Fitting an antibody to a BON domain

A phenylalanine sits on a helix of our target, a bare aromatic ring between an aspartate and an asparagine. The target is a BON domain-containing protein from Flavobacterium sp., and the binder is an antibody Fv. Every structure and binding outcome here comes from a prediction model, and none has been measured.

The target: MEENKIVQEIIENNIDFNLNVNTVNVSVIGNNVTLKGIVYSNEEKDQIENIAWNAYGVKSVSNQLSIYNETTNKRFYNSLI

The starting antibody: VH: EVQLVESGGGLVQPKGSLKLSCAASGFTFSDKIMNWVRQAPGKGLEWVARIRTKKSDYVTYYADSVKDRFTISRDDSQSMLYLQMNNLKTEDTAMYYCVRSSGKYWGQGTSVTVSS VL: DIQMTQSPASLSASVGETVTITCRASGNIRGFLAWFQQKQGKSPQLLVYNAKNLKDGVPSRFSGSGSGTQYSLKINSLQPEDFGSYYCQHTILVPLTFGGGTKLEIK

Predicted complex (target, then binder):
């Protein structure tokens, strides 16, 4: 049984159920979860972390989610392309 | 408004095949995990199959009762969910529901009757 | 696989009464539990998710509780429109099994 994949899927399924975001990447190694990507508020960032903590067997959560800033992200993308 | 509309049900003989469809609207279909759930007449609910999103490589899961006979699939460009049902048995007789996520939204169902 | 044992299988109650329906999971589901209502001739509809959270539009007379393997749905001040069947479902791991259901009949 691949426990890391199961924990990742539990977290992803509950993000899918509770939020309308598609930019979150969940990584699980052992009992440690890393969250990366872009969300639209601190409330969403906190909600996703809580989902991760409630998953089966999780012992740590590294929340690396960034909050979308339309002005900053728009200028950043334009300057790179 | 989220809408899920199933179609393709009907009467079929044992060992026959049938393909169910679900048209989705009112949300970004490609971002959501989709399921089929069925209910035999006068009975409870049984989860049948799940398909994840493109981000998760469209991974599929099946109940043991339908494994190797049913195939769940999706067409994200048309916002369509499908269930190909092969080698049908009388115990597959049920109302089949298209379900978003783990039951957040349900369609009205499409009826499948497997009878000789 | 995690199995859900739901009780009672049927329940009769009068308008205005408070009723409680229970589900027991064969393993710890960590609050990943949903409650559904199915009125006769209709598809199921979500009432409660993550054990305790009411879906938007669900009356506050419904409440969910529980943790670990033991969960309950409570309906305060029962109304005529609450007649129907109720199902629990765990959402922690596939297969996503349902409880056997509770048929709630108004006396």
């Amino acid at each position: 049984m691949e426990e890391n994949k199961i924990v990742q899927e539990i977290i992803e399924n509950n993000i899918d159920f509770n939020l309308n975001v598609n930019t979150v990447n969940v990584s699980v190694i052992g009992n440690n979860v890393t969250l990366k990507g872009i969300v639209y508020s601190n409330e969403e960032k906190d909600q996703i972390e809580n989902i991760a903590w409630n998953a089966y067997g999780v012992k740590s959560v590294s929340n690396q989610l960034s909050i979308y800033n339309e002005t900053t992200n728009k200028r950043f993308y334009n300057s790179l392309i | 408004e989220v809408q899920l509309v199933e179609s393709g049900g009907g009467l079929v003989q044992p060992k026959g095949s049938l393909k169910l469809s679900c048209a989705a609207s009112g949300f970004t279909f490609s971002d959501k995990i989709m399921n089929w759930v069925r209910q035999a007449p006068g009975k409870g609910l049984e989860w049948v199959a799940r398909i994840r999103t493109k981000k998760s490589d469209y991974v599929t899961y099946y109940a043991d009762s339908v494994k190797d006979r049913f195939t769940i699939s999706r067409d994200d460009s048309q916002s369509m969910l499908y269930l190909q049902m092969n080698n049908l048995k009388t115990e597959d007789t049920a109302m089949y529901y298209c379900v978003r996520s783990s039951g957040k939204y349900w369609g009205q169902g499409t009826s499948v009757t497997v009878s000789s | 696989d995690i199995q859900m044992t739901q009780s009672p299988a049927s329940l009769s109650a009068s308008v205005g009464e408070t009723v409680t329906i229970t589900c027991r999971a064969s393993g710890n589901i960590r609050g990943f539990l949903a409650w559904f209502q199915q009125k006769q001739g209709k598809s199921p509809q979500l009432l409660v998710y993550n054990a305790k959270n009411l879906k938007d539009g669900v009356p506050s007379r419904f409440s969910g509780s529980g943790s670990g393997t033991q969960y309950s749905l409570k309906i305060n001040s029962l109304q005529p429109e609450d007649f129907g069947s109720y199902y629990c479902q765990h959402t922690i791991l596939v297969p996503l099994t349902f409880g056997g259901g509770t048929k709630l009949e108004i006396k």

Numbering runs sequentially along each chain, without an antibody numbering scheme. Binder residues are labelled heavy or light, and unlabelled residues are the target's.

Our ring is Phe17. At the start, heavy Ser101, Ser102 and Lys104 surround it, together with light Leu46 and Tyr49. The heavy chain also meets the acidic Glu9, Glu12 and Asp16, while the light chain covers Ile6 and Ile10. Each round mutates the best design so far, which I call the template.

We begin with heavy S102A and light F32L, and the predicted call is reduced binding. The alanine still lies against Phe17, as the serine does. But where light Phe32 spans Ile10, Asn14 and Asn54, leucine reaches only Asn14, and light Leu93 loses Ile6 as well. The missing ring is the likelier cause, though the mutations are not tested apart.

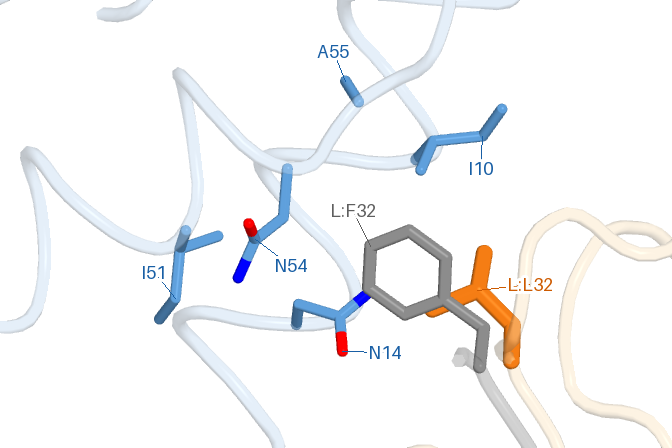
Light F32L beside target Ile10, Asn14 and Asn54, with the old side chain gray, the new one orange and target residues blue. Only one of the repeated predictions is pictured each time, with dashes for its possible hydrogen bonds; the text goes by what most predictions agree on, which may be fewer bonds.

Round two combines heavy I33V with light F32L, Y49W and I92V. Per the model, binding moves sharply downward. No reliable complex emerges, so we can only reason from the template. Side chains shrink against Asp16 at heavy 33 and against Ile10 at light 32 and 92, while light 49 grows against Phe17. Gaps and crowding could both contribute.

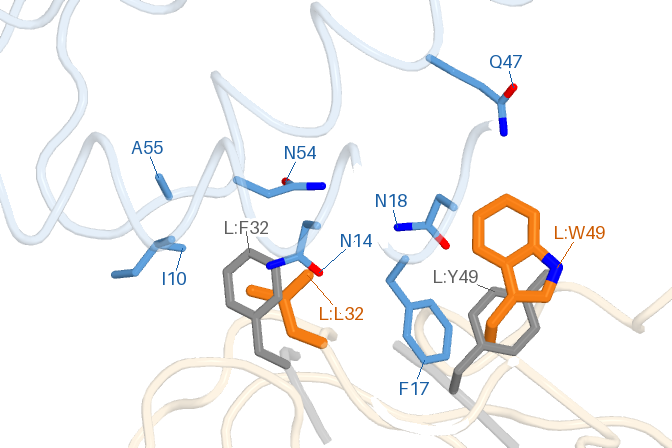
Light F32L and Y49W near target Ile10, Asn14, Phe17 and Asn18.

Next come heavy K32Y, R52K and G103F with light F32L. Honestly, this mutant looks like a big step backward in the prediction, with no dependable placement. In the template, heavy Lys32 hydrogen-bonds to Asn20 and the backbone of Asp16 and Leu19, and heavy Arg52 engages Glu12 and Asn13. Both are disturbed, and a ring replaces a glycine that just brushes Phe17. We cannot apportion the blame.

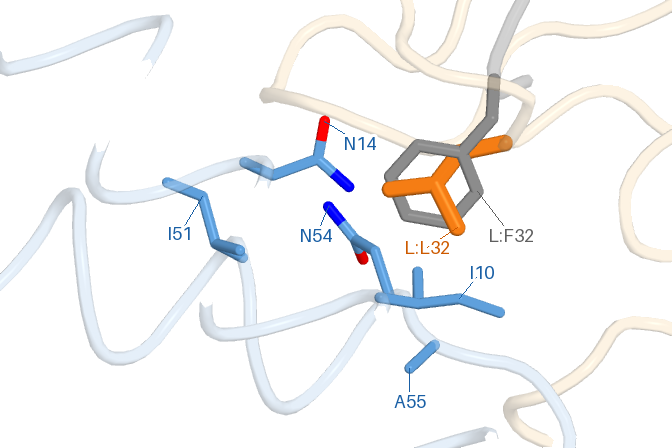
Light F32L with target Ile10, Asn14, Ile51 and Asn54.

Carrying heavy K55L and light F32P, the binder is predicted to interact far more weakly than the template. The model cannot settle on a pose. Heavy Lys55 donates hydrogen bonds to the backbone of Asn22 and Val24, which a leucine side chain cannot do. Proline, meanwhile, removes the light-chain ring and may distort its loop.

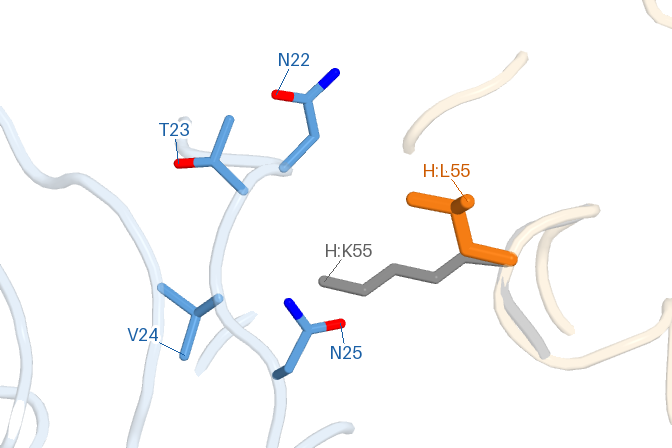
Heavy K55L, laid onto the template's pose, near target Asn22, Val24 and Asn25.

Round five tries heavy I33G and R50K, and the computed consequence is greatly weakened binding. Again the placement is uncertain. Heavy Ile33 rests on Asp16 and bonds to it through its backbone, whereas heavy Arg50 only grazes Asn13. Glycine plausibly leaves a hole and loosens the loop, but the lysine may matter too.

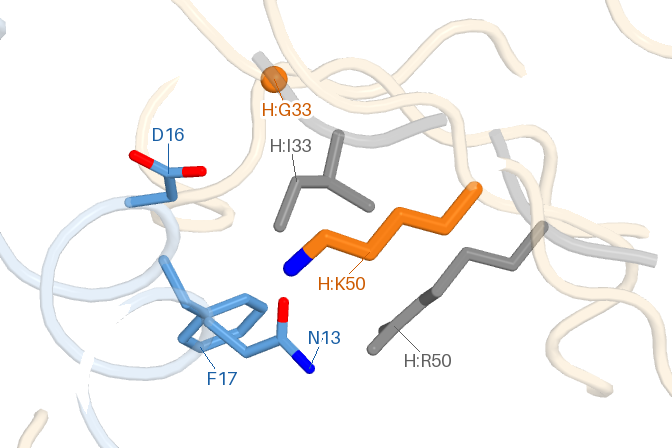
Heavy I33G and R50K facing target Asn13, Asp16 and Phe17.

With heavy K104D and light F32I, I92F and L93M, the modelled binder holds the target much less firmly. It finds no convincing position. Heavy Lys104 lies along Phe17 and bonds to its backbone, and a short, negative aspartate is poorly suited to either job. The light mutations simultaneously reshape the cover over Ile6 and Ile10.

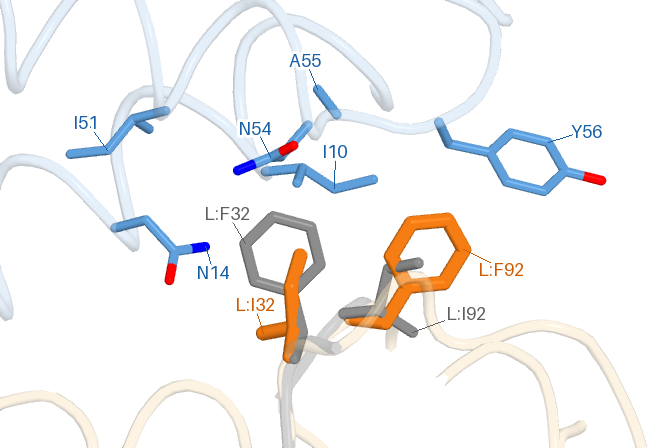
Light F32I and I92F, laid onto the template's pose, near target Ile10, Asn14 and Asn54.

Now we look at heavy R52E alone, and the predicted call is a large loss of binding. There is no trustworthy pose, but the cause is a single mutation. The arginine makes a salt bridge with Glu12 and a hydrogen bond to Asn13. Glutamate puts a negative charge by Glu12 and Glu9, so repulsion is a reasonable inference.

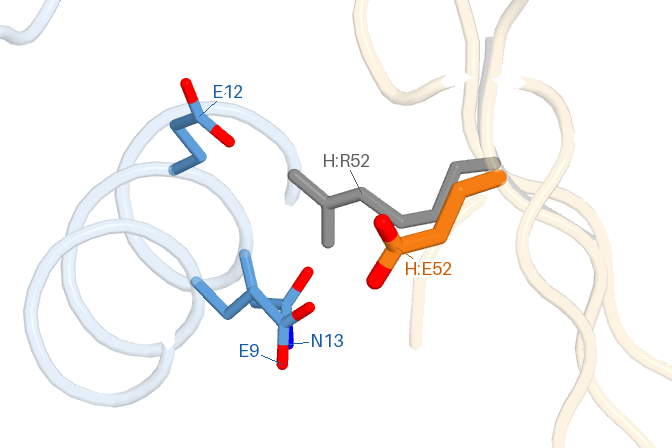
Heavy R52E opposite target Glu9, Glu12 and Asn13.

After heavy K55P and S101E with light Y49L and L93F, modelled binding falls far below the template's. The complex is left unresolved. Heavy Ser101 hydrogen-bonds to Asp16, so glutamate there may again set acid against acid. We also lose the heavy Lys55 amine and the light Tyr49 ring beside Phe17, and add bulk against Ile6 and Ile10.

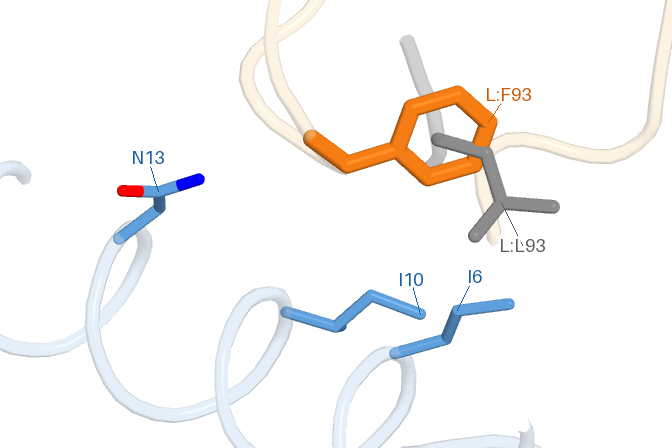
Light L93F alongside target Ile6, Ile10 and Asn13.

Round nine pairs heavy K55Q with light F32H, and this mutant looks like a large predicted setback. Neither side chain can be placed with confidence. Glutamine can donate hydrogen bonds, but lacks lysine's charge and reach toward the Asn22 and Val24 backbone. Histidine keeps a ring, though a smaller, more polar one that may suit Ile10 less well.

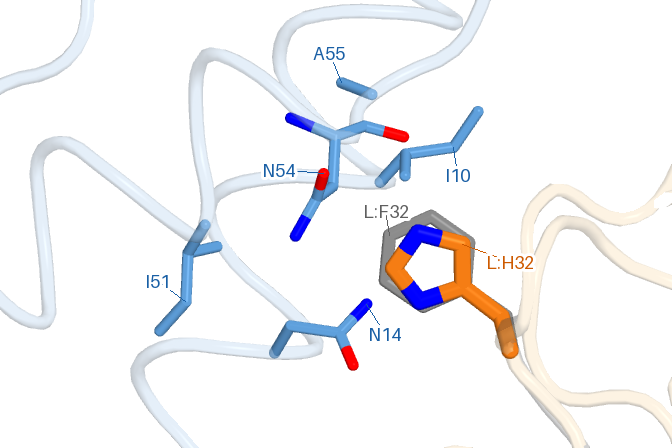
Light F32H, laid onto the template's pose, near target Ile10, Asn14 and Asn54.

Carrying light N53T and T91N, the binder forms a stronger predicted interaction than the template. Light 53 has no consistent target contact before or after. Light Thr91 skims Asn14, and the asparagine skims Phe17 too. Such faint contacts do not explain the gain. Both mutations go into the template.

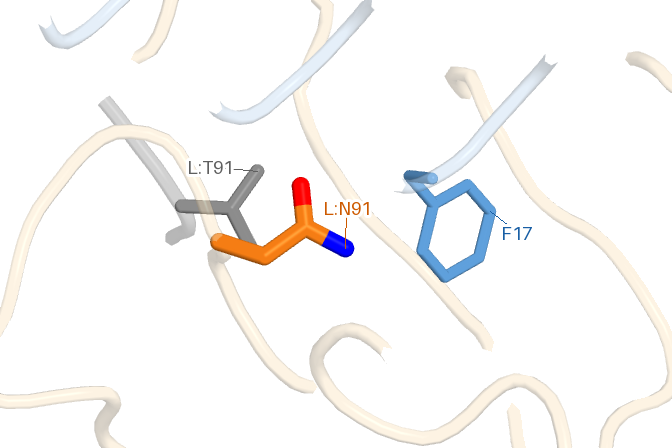
Light T91N next to target Phe17.

Then we take heavy K55R and K104N with light F32V and N91S. The expected consequence is much weaker binding, without a credible pose. Arginine keeps the charge at heavy 55 but changes the group offered to the Val24 backbone. The others shorten side chains around Phe17, Ile10 and Asn14, perhaps thinning the interface in several places at once.

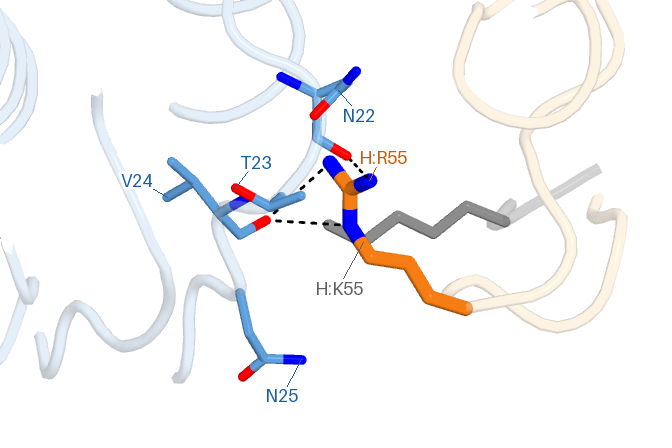
Heavy K55R near target Asn22, Thr23, Val24 and Asn25.

With heavy I33F alone, the binder is predicted to hold the target more firmly. The phenylalanine keeps isoleucine's packing and backbone bond with Asp16, and extends to Glu12. Asn13 loses its bond to heavy Arg52 but gains bonds from heavy Ser102 and the backbone of light Asn91. A broad ring seems to fill this space better, since even acidic side chains offer carbon stems to lie against. This becomes the template.

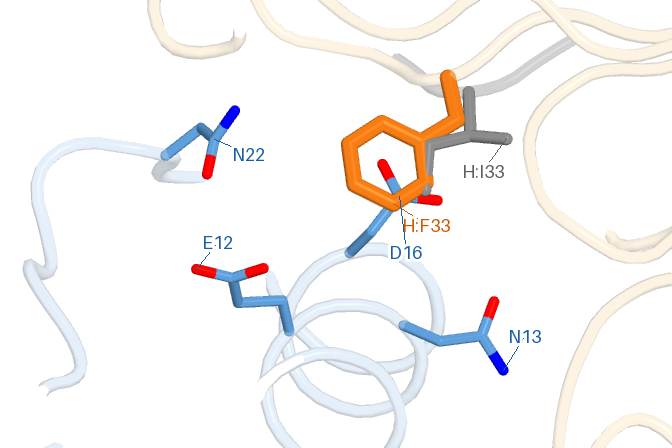
Heavy I33F with target Glu12, Asn13 and Asp16.

Round thirteen brings heavy R52L and S56Y with light G31N and I92Y, and the predicted call is enhanced binding. The pose shifts. Heavy 52 gives up its Glu12 salt bridge and packs against Met1 and Glu9. Heavy 56, previously without a lasting contact, now lays a tyrosine along Lys5, Gln8, Glu9 and Glu12, hydrogen-bonding to Gln8 and Glu12. Light Asn31 just grazes Asn54, and light Tyr92 stays on Ile10.

The neighbors adjust too. Heavy Arg50 gains a salt bridge to Glu9, and heavy Lys32 trades its bonds to the Asp16 and Leu19 backbone for a salt bridge with Asp16. Heavy Phe33 reaches Glu9 and releases its backbone bond to Asp16. Heavy Tyr56 is a tempting explanation, but nothing isolates it. Evidently heavy 52 can be uncharged in this setting. We carry all four forward.

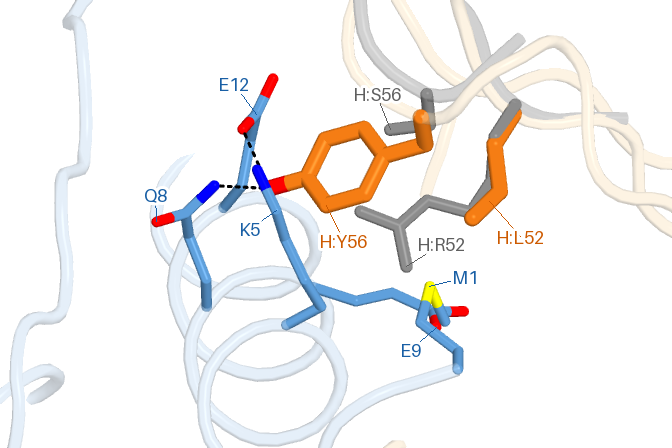
Heavy S56Y and R52L near target Met1, Lys5, Gln8, Glu9 and Glu12, with the earlier binder laid onto the variant's pose.

Per the model, heavy R50V sends binding steeply downward. No firm pose survives. In this template the arginine pairs with Glu9 and hydrogen-bonds to Asn13, and a short, nonpolar valine can do neither. A once marginal residue appears to have become an anchor.

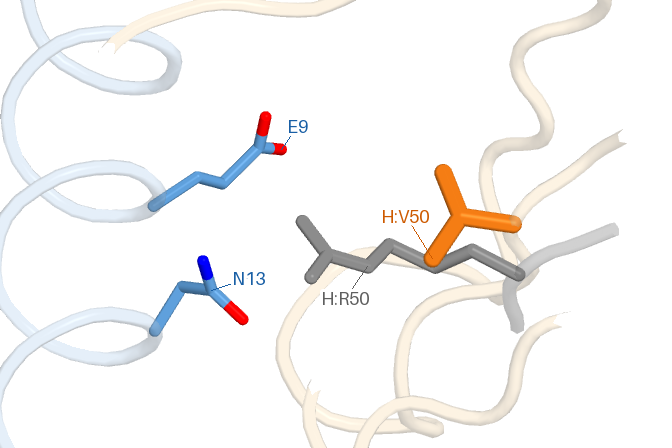
Heavy R50V facing target Glu9 and Asn13.

Honestly, the light A34V mutant looks like a wash in the prediction. Alanine and valine both sit against Phe17, so the extra bulk seems to fit without adding anything useful. The template keeps its alanine.

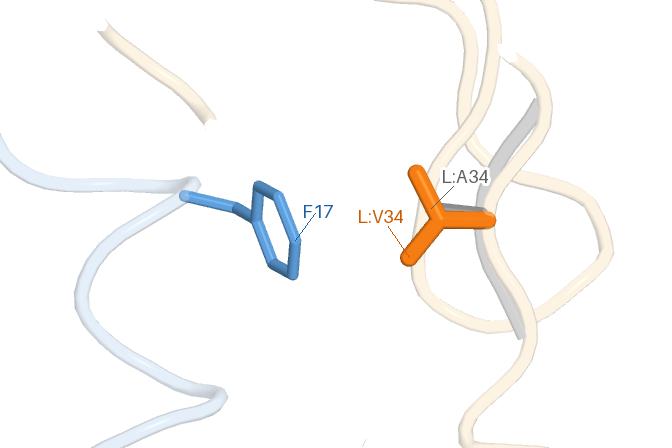
Light A34V beside target Phe17.

Carrying heavy F27L, L52R and G103W with light R30L, the binder has a far weaker computed interaction than the template. The pose moves. Heavy Arg52 regains Glu12 and Asn13, heavy Trp103 packs against Phe17, and heavy Lys32 recovers its earlier backbone bonds. But heavy Phe33 slides from Glu9, Glu12 and Asn13 onto Asp16, and heavy 27 loses its faint touch on Asn20 and Val21. Light 30 gives up target Tyr56 and a bond to the Asn54 backbone, resting on Asn54 and Ala55 instead. Attractive local contacts apparently fail to repay the rearrangement.

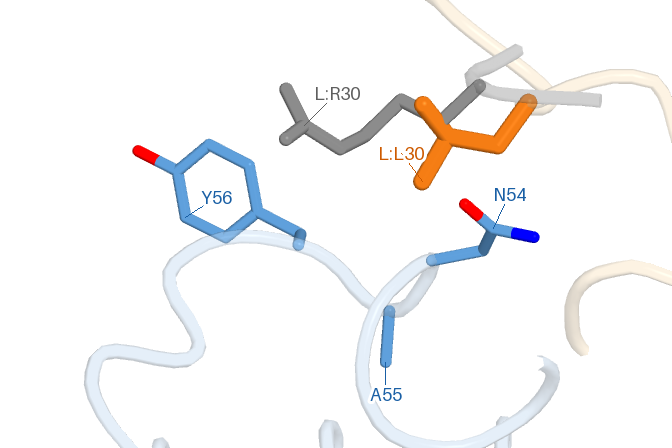
Light R30L near target Asn54, Ala55 and Tyr56.

The best design overall is therefore that of round thirteen, with heavy I33F, R52L and S56Y and light G31N, N53T, T91N and I92Y. It is predicted to bind far better than the start, with a confidently modelled interface.

Its sequence: VH: EVQLVESGGGLVQPKGSLKLSCAASGFTFSDKFMNWVRQAPGKGLEWVARILTKKYDYVTYYADSVKDRFTISRDDSQSMLYLQMNNLKTEDTAMYYCVRSSGKYWGQGTSVTVSS VL: DIQMTQSPASLSASVGETVTITCRASGNIRNFLAWFQQKQGKSPQLLVYNAKTLKDGVPSRFSGSGSGTQYSLKINSLQPEDFGSYYCQHNYLVPLTFGGGTKLEIK

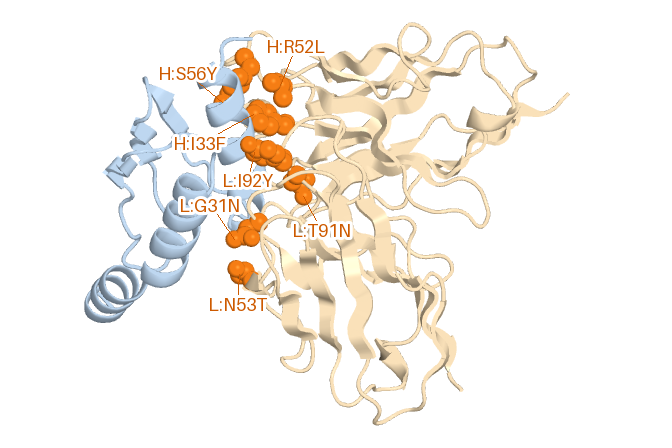
The whole final complex, with the target pale blue, the binder pale orange and side chains that differ from the start as orange spheres.

So what does this target want? The predictions favor meeting its acidic face with both charges and rings. Heavy Arg50 pairs with Glu9, heavy Lys55 with Glu12, and heavy Lys32 and Arg100 with Asp16. Between them, heavy Phe33 and Tyr56 lie along the helix, with leucine accepted at heavy 52. Single mutations directly support arginine at heavy 50 and phenylalanine at heavy 33.

Around Phe17, the favored design keeps small serines at heavy 101 and 102, the long heavy Lys104, and light Leu46 and Tyr49, while light 34 takes alanine or valine. Over Ile10 it places the aromatic light Phe32 and Tyr92, and light Arg30 reaches Asn54 and target Tyr56.

The predictions argue against acidic side chains facing the target's acids, and against trimming heavy Arg50. They also counsel keeping light Phe32 and heavy Lys55, since every variant replacing either fares worse, though always in the company of other mutations.